Recognition of a DUF423 domain-containing protein by a helical minibinder

A site made largely of leucines, prolines and aromatic rings offers plenty of nonpolar surface but few directional bonds to fix a partner's orientation. The DUF423 domain-containing protein of Nibricoccus aquaticus posed this problem, with an elongated helical face bordered by arginines. All structures and binding outcomes described here were computed, and none was measured.

The target sequence was: MGRMKAAAGILGLTGLALGAFGAHALKSRLSAAGTLTNWETAVHYHLIHAVALLALAAINTLPASRSARWHDRAALSWIIGACCFSGSLYLMALGGPRWLWPVTPLGGLFLLAGWGCLLVREQSSDSADKKI

The starting minibinder, of 69 residues, was: SEEDEAELAALDEIEAEARTQLAMVEDFKASLDDDDDEEYFMSKIWIRLFKYALSLIDDLKEEIKKRMQ

Modelled complex:
Amino acid sequence: MGRMKAAAGILGLTGLALGAFGAHALKSRLSAAGTLTNWETAVHYHLIHAVALLALAAINTLPASRSARWHDRAALSWIIGACCFSGSLYLMALGGPRWLWPVTPLGGLFLLAGWGCLLVREQSSDSADKKI
Amino acid sequence: SEEDEAELAALDEIEAEARTQLAMVEDFKASLDDDDDEEYFMSKIWIRLFKYALSLIDDLKEEIKKRMQ
């Protein structure tokens, strides 16, 4: 529980900081490199998934949260995905090494898999006694 | 149900794309020579992570298939 909230806080803080850098300190460098749009995309996905992770942490406080392991898998996939997707875009926007090219689609896959984990439908708690 | 079938179809599409990307990374790794040590090491990490993500997709598909029984 606290781990998801802490991770969301870290992603939110770092996403806002990197957004501010792209709008201010790094703007001329990114514009000259032609990568400002890539940086802005990275910030967008970074912050969307910070918010998604915070929302998932709140959902996990509900008493009938029987998909807790799938929520943990979603959170982990989103954290890995945002780091890979946005992290690779940040680095490539600044002239990072060419071996980063597979990291962006890998990140996208983890983001998608994380949202997929939410497709696992919860059964109501009143029907859960059948096996026990 | 039609919703469960649609979810499985969407996961199949995601899996197919992931396997395409995995094959591209494996081909990239096979194309590297001795001068590309960093690329070789990093591509091994990427391959393991793609395989982990595919395993997660398989688990999702199995959970949905259980609900269809």

The binder laid two helices along this face. Each mutant was made from the best design so far, called the reference, and compared with it.

L60M, in the binder's second helix, was predicted to be tolerated. Leucine had rested on target W70, G116 and C117, and the longer, more flexible methionine also reached target A113 and V120. The wider contact brought no evident benefit, so the starting design remained the reference.

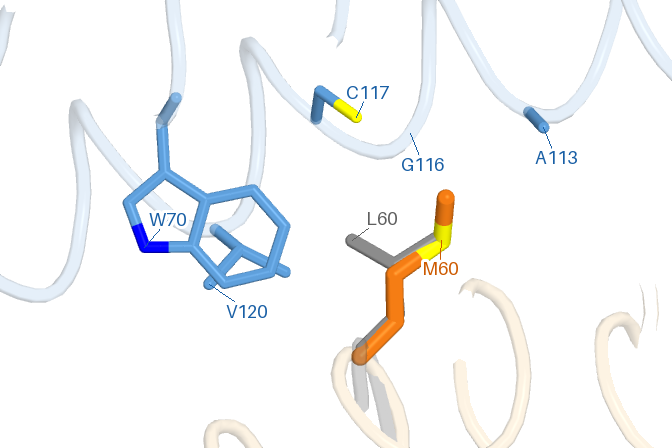
L60M is shown with the old side chain in gray, the new one in orange and target W70, A113, G116, C117 and V120 in blue. Throughout, dashed lines are the polar contacts of just the one model drawn; some don't hold up in repeat predictions, and the text doesn't count them.

The mutant D4Q/M42E/Y52V underperformed severely in silico. In the reference, binder D4 formed a salt bridge with target R121, while binder M42 and Y52 lay against target W99 and F110, respectively. The mutant could not be placed reliably. Removing an ion pair, putting a charge beside an indole or losing an aromatic ring could each have contributed.

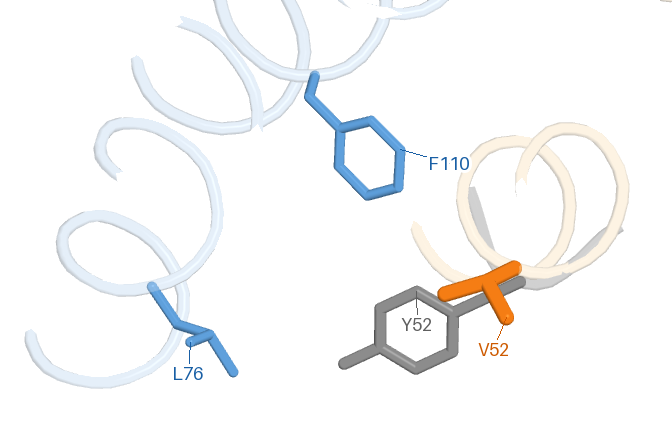
Y52V is shown with target L76 and F110.

F28L/F50Y was expected to reduce affinity. Binder F28, in the first helix, had met target W101, and binder F50, in the second, had covered target L106 and L109. One position lost its ring and the other gained a hydroxyl, but this mutant gave no dependable complex and could not separate their effects.

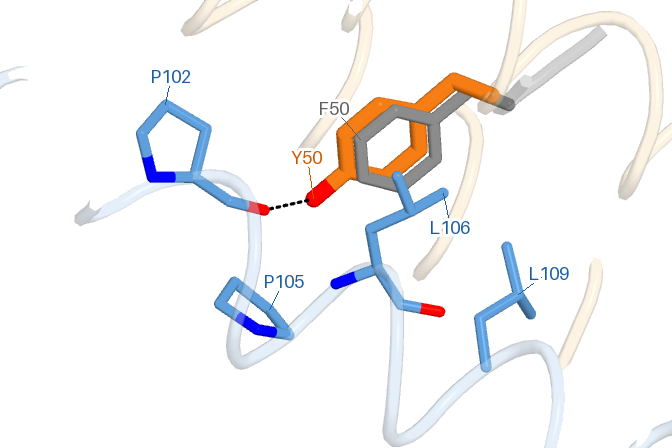
F50Y appears beside target P102, P105, L106 and L109.

E39M/L56I performed on a par with the reference in silico and was not kept. Binder residue 39 leaned on target W99 as either glutamate or methionine. Binder L56 had packed against target A113 and C117, whereas isoleucine only grazed these and their neighbors. Binder I57 gained contact with target A113 while binder W46 lost its hydrogen bond to the backbone of target W99, so small effects may have cancelled.

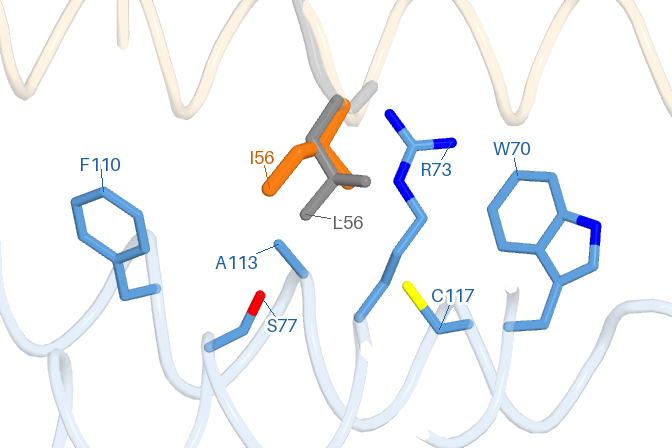
L56I is drawn among target W70, R73, S77, F110, A113 and C117.

E63L was predicted to be highly damaging. Near the end of the second helix, the glutamate had paired with target R69 and lain against target W70. With leucine, no credible binding arrangement emerged. This arginine-rich border probably suited a side chain that joined a nonpolar stem to a charged tip.

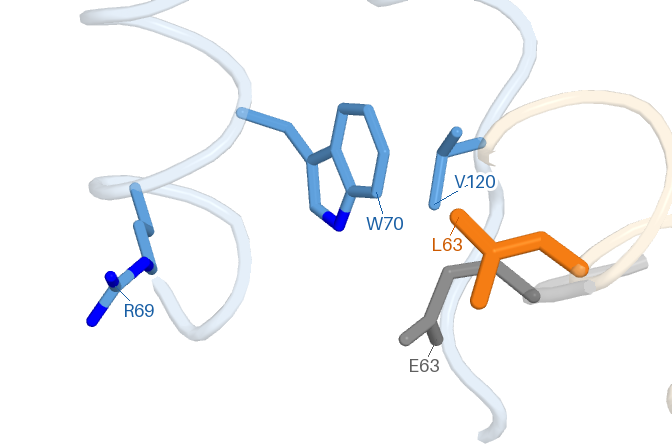
E63L is shown with target R69, W70 and V120.

F50Y alone was expected to enhance affinity, and this mutant became the reference. The ring stayed against target L106 and L109, and the new hydroxyl hydrogen-bonded to the backbone of target P102 and L106. Prolines often leave nearby helical carbonyls without a donor, which may explain why a hydroxyl suited such nonpolar surroundings. The gain came although binder R67 lost touch with target R121, and it pointed to F28L as the likely liability in the earlier pair.

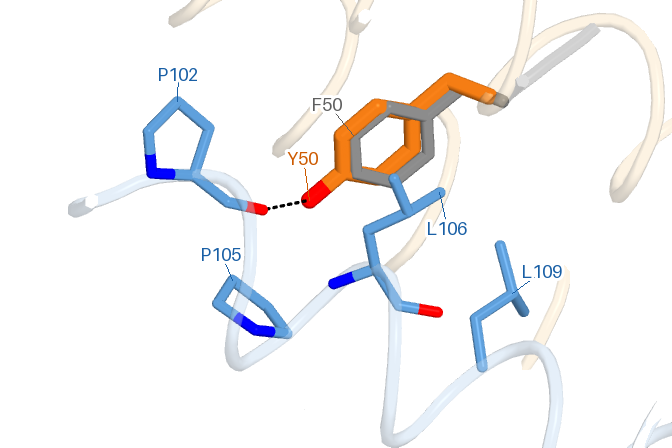
F50Y is drawn with target P102, P105, L106 and L109.

E38D/Y50F/Y52F was expected to be a much weaker binder. Binder E38 had both touched and hydrogen-bonded to target W99, binder Y50 had bonded to the target backbone, and binder Y52 had met target F110. The mutant's placement was uncertain. Reversing F50Y probably explained part of the loss, though its size suggested a further cost from the shorter acid or the other missing hydroxyl.

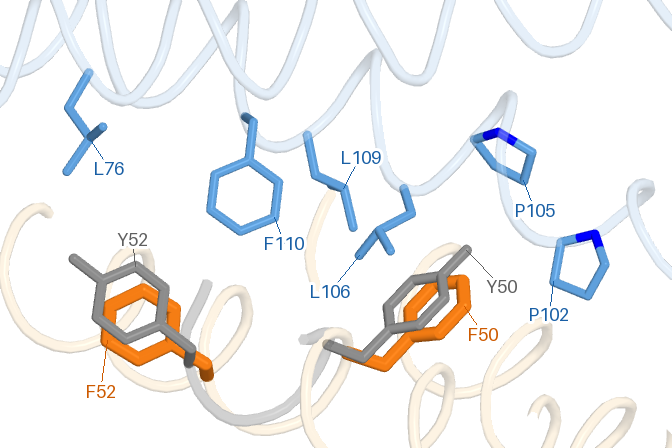
Y50F and Y52F are shown with target L76, P102, P105, L106, L109 and F110.

A18F, in the first helix, underperformed in silico. Alanine had sat against target L109, and phenylalanine extended to target P105 as well, but binder Y50 lost its own contact with target L109. The large ring may have competed for surface that another binder residue already used well.

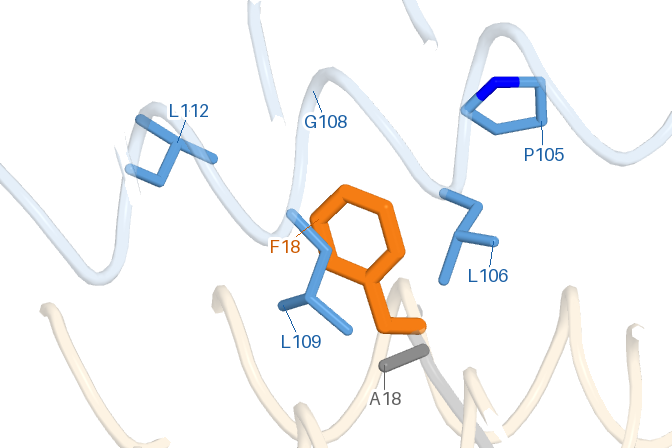
A18F appears with target P105, L106, G108, L109 and L112.

M42K was expected to reduce affinity sharply. Methionine had lain on the indole of target W99, and the lysine mutant yielded no trustworthy complex. Although lysine can interact favorably with aromatic rings, this position appeared to prefer an uncharged side chain, a reading that also fitted the earlier mutant containing M42E.

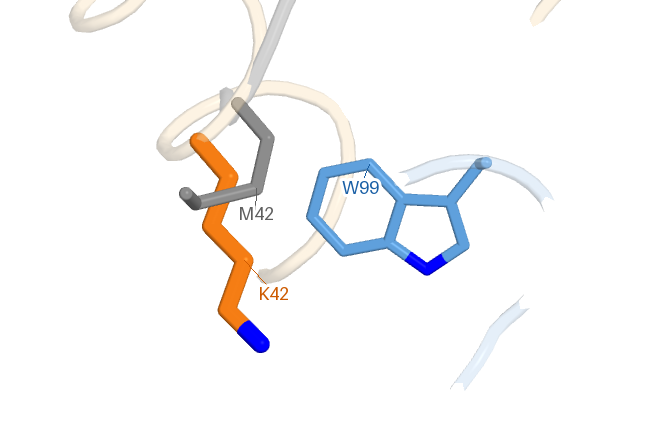
M42K is shown beside target W99.

For L56G, the prediction was severe damage. Leucine had spanned target R73, A113 and C117, and without it the binder found no well-defined position. Glycine offers no side chain for packing and tends to destabilize helices. Either effect could explain why it fared so much worse than the mutant carrying isoleucine here.

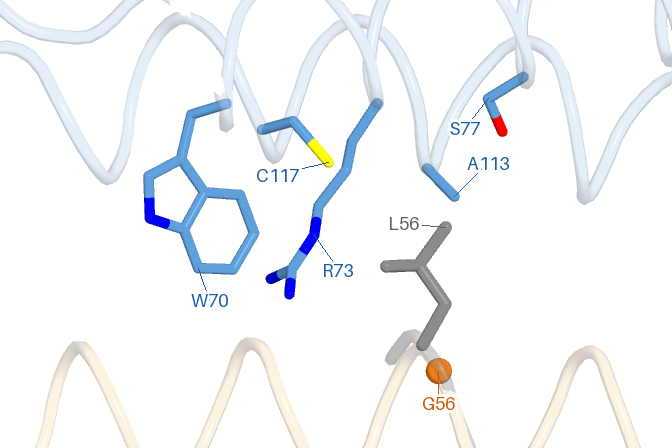
L56G is drawn among target W70, R73, S77, A113 and C117.

E7L left the expected affinity essentially unchanged. Early in the first helix, glutamate had only brushed target L119, whereas leucine settled against it. The nonpolar pairing was chemically reasonable but perhaps too peripheral to matter, and it was not carried forward.

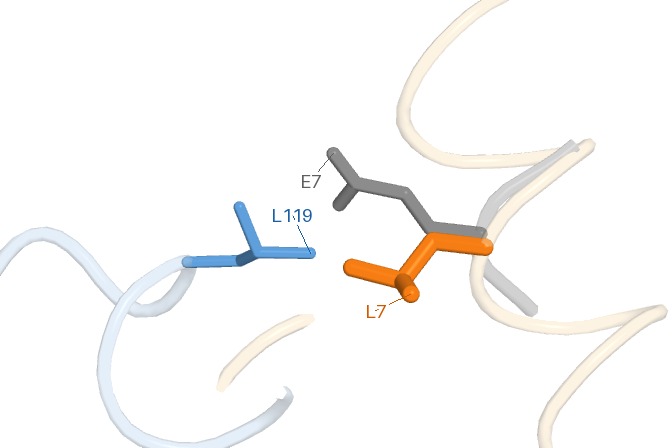
E7L is shown beside target L119.

V25I/F28V/L49V underperformed by a wide margin in silico. Binder V25 and F28 had shared target W101, with the valine also touching target P102, and binder L49 had met target L106. No reliable complex was obtained. A second setback on replacing binder F28 was consistent with a need for its ring, although the shortening at position 49 or the added bulk at 25 could also have mattered.

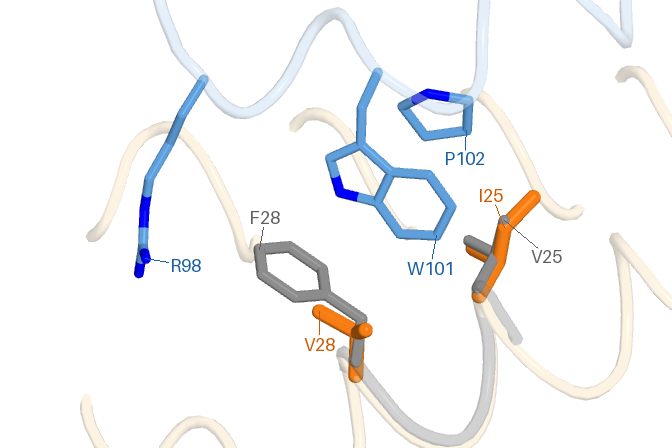
V25I and F28V, laid onto the reference pose, are shown with target R98, W101 and P102.

E39D/L60M was predicted to be advantageous, and both mutations entered the reference. Binder residue 39 exchanged packing on target W99 for a salt bridge with target R98, while methionine again added target A113 and V120 to the contacts of position 60. Binder L56 and I57 drew away from target A113 and L109, respectively. Since L60M had been neutral alone, the new ion pair was the likelier source of the gain, although that test used an earlier background.

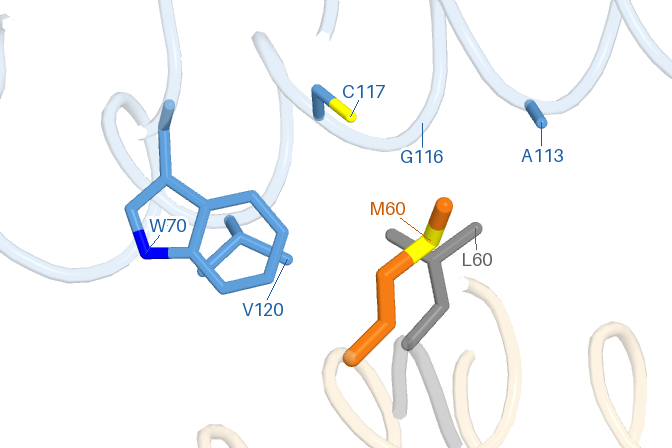
L60M appears with target W70, A113, G116, C117 and V120.

Q21Y/D36E/L49M outperformed the reference in silico and replaced it. Binder residue 21 still faced target P105, binder residue 49 still covered target L106 and F110, and binder loop residue 36 made no lasting contact in either form. Binder E7 gained packing against target L119. Tyrosine often stacks well on proline, and methionine adapts to uneven surfaces, but the nearly unchanged contacts did not reveal which mutation helped.

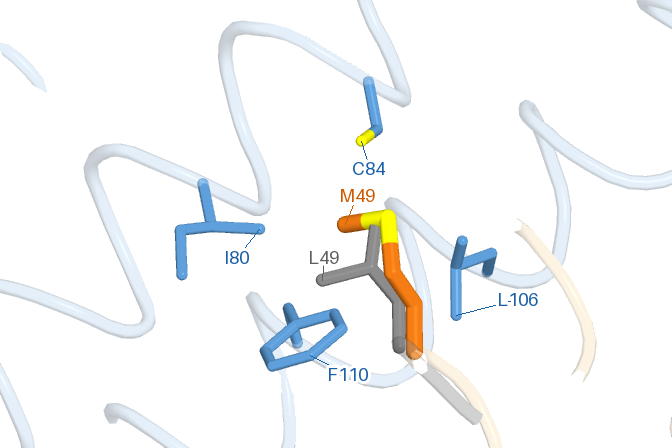
L49M is shown with target I80, C84, L106 and F110.

A53L/L56F was expected to be a stronger binder and became the reference. Leucine brought more bulk to target L109 and F110, and phenylalanine added target S77 and A113 to the existing contacts with target R73 and C117. Binder E17 took up contact with target L109 as binder A18 and Y50 lost it. Binder D39 also packed against target R98, while binder D59 lost its salt bridge to target R73. Fuller nonpolar packing plausibly outweighed the losses, though neither mutation was tested alone.

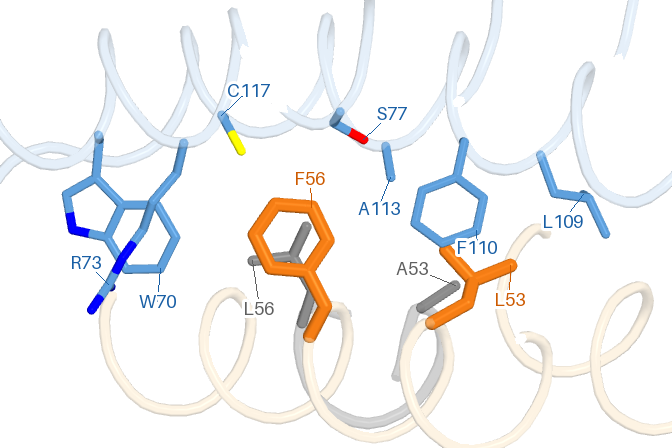
L56F and A53L are drawn with target W70, R73, S77, L109, F110, A113 and C117.

W46L was predicted to be tolerated but was not adopted. Tryptophan had covered target W99, P102 and V103 and hydrogen-bonded to the backbone of the first of these. Leucine retained only target P102 and V103, and binder V25 parted from target W101. The contacts did not explain why these losses cost so little, unless the remaining nonpolar packing sufficed.

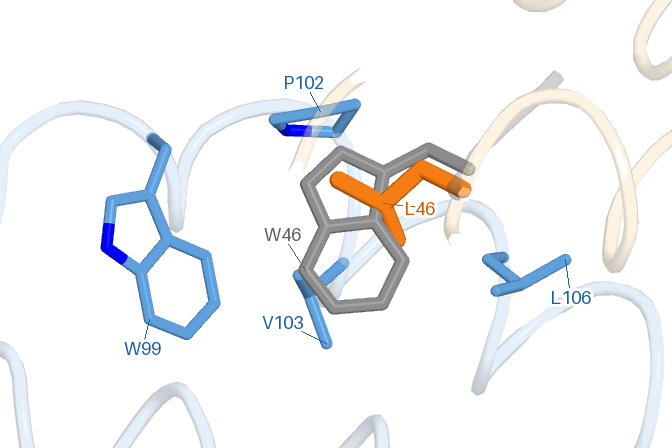
W46L is shown with target W99, P102, V103 and L106.

I14P/M24K roughly matched the reference in silico and was set aside. These first-helix positions kept their respective partners, target L112 and W101. Binder D59 regained its salt bridge with target R73, while binder D39 lost target R98 and binder R67 lost a hydrogen bond to the backbone of target L119. The changes may have balanced, although proline usually disturbs a helix and its apparent tolerance deserved caution.

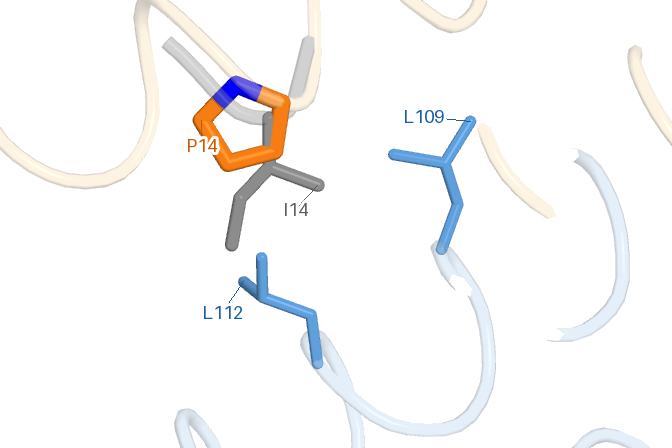
I14P appears beside target L109 and L112.

E63D was predicted to be damaging. In this reference the glutamate rested on target W70 and V120 without a salt bridge. Aspartate paired with target R69 and R73 and hydrogen-bonded to target W70, but it no longer reached target V120, and binder R67 lost its bond to the backbone of target L119. Glutamate's reach was apparently worth more than the added polar contacts, which must compete with water.

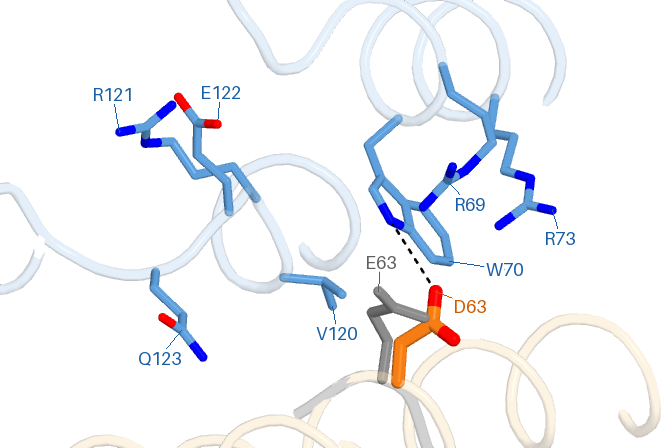
E63D is drawn with target residues including R69, W70, R73 and V120.

I14P/Y52F/R67Q was expected to leave affinity about the same, and the reference stood. Binder residue 14 gave up target L112 and only skimmed target L109, while binder residue 52 stayed on target F110 without its hydroxyl. At position 67, glutamine removed a positive charge near target R121 and moved the backbone hydrogen bond from target L119 to R121. Relief of repulsion may have offset the looser packing.

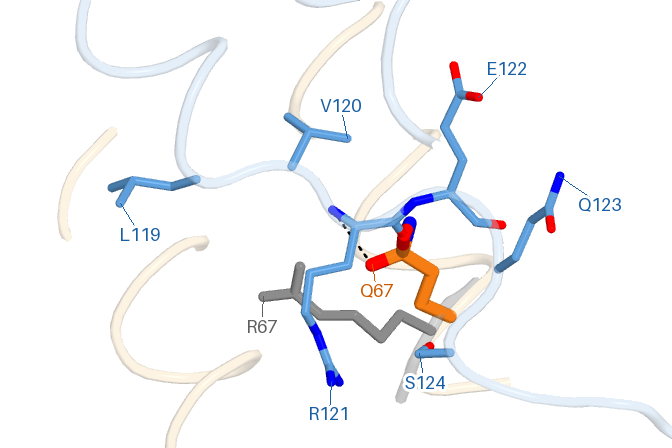
R67Q is shown with target L119, V120, R121, E122, Q123 and S124.

The best design carried Q21Y/D36E/E39D/L49M/F50Y/A53L/L56F/L60M. It far outperformed the starting design in silico, and its interface was predicted with confidence.

Its sequence was: SEEDEAELAALDEIEAEARTYLAMVEDFKASLDDDEDEDYFMSKIWIRMYKYLLSFIDDMKEEIKKRMQ

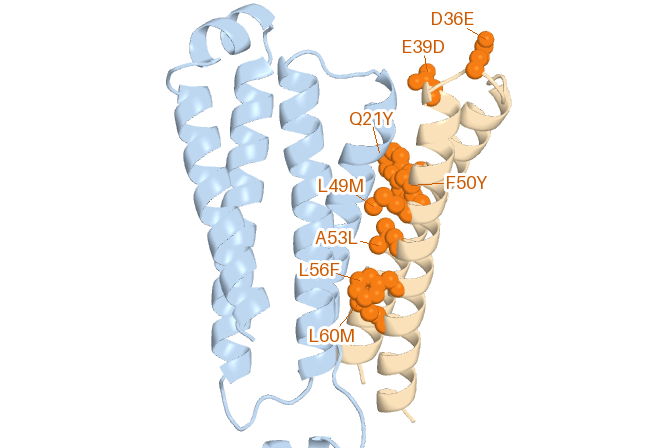
The final complex is shown with the target in pale blue, the binder in pale orange and the side chains that differ from the start as orange spheres.

Overall, the predictions favored substantial nonpolar side chains along the binder's second helix. Binder M49, L53, F56 and M60 covered the strip from target L106 to V120, with an aromatic ring at binder position 52 against target F110. The clearest individual gain came from binder Y50, which combined packing with hydrogen bonds to the target backbone. Around target W99, W101 and P105, the favored binder had an uncharged methionine at 42 and, on evidence from combined mutations, aromatic rings at 28 and 21. At the borders, the favored acids were aspartate at binder position 39, beside target R98, and glutamate at 63, against target W70.

The predictions argued against a charge at binder position 42, glycine at 56, a bulky ring at 18, leucine or aspartate at 63, and probably a smaller aliphatic residue at 28. Binder positions 7, 14, 24, 46 and 67 accepted the substitutions tried. Added contacts alone were an unreliable guide, and the favored designs combined a well-filled nonpolar center with polar groups of suitable reach.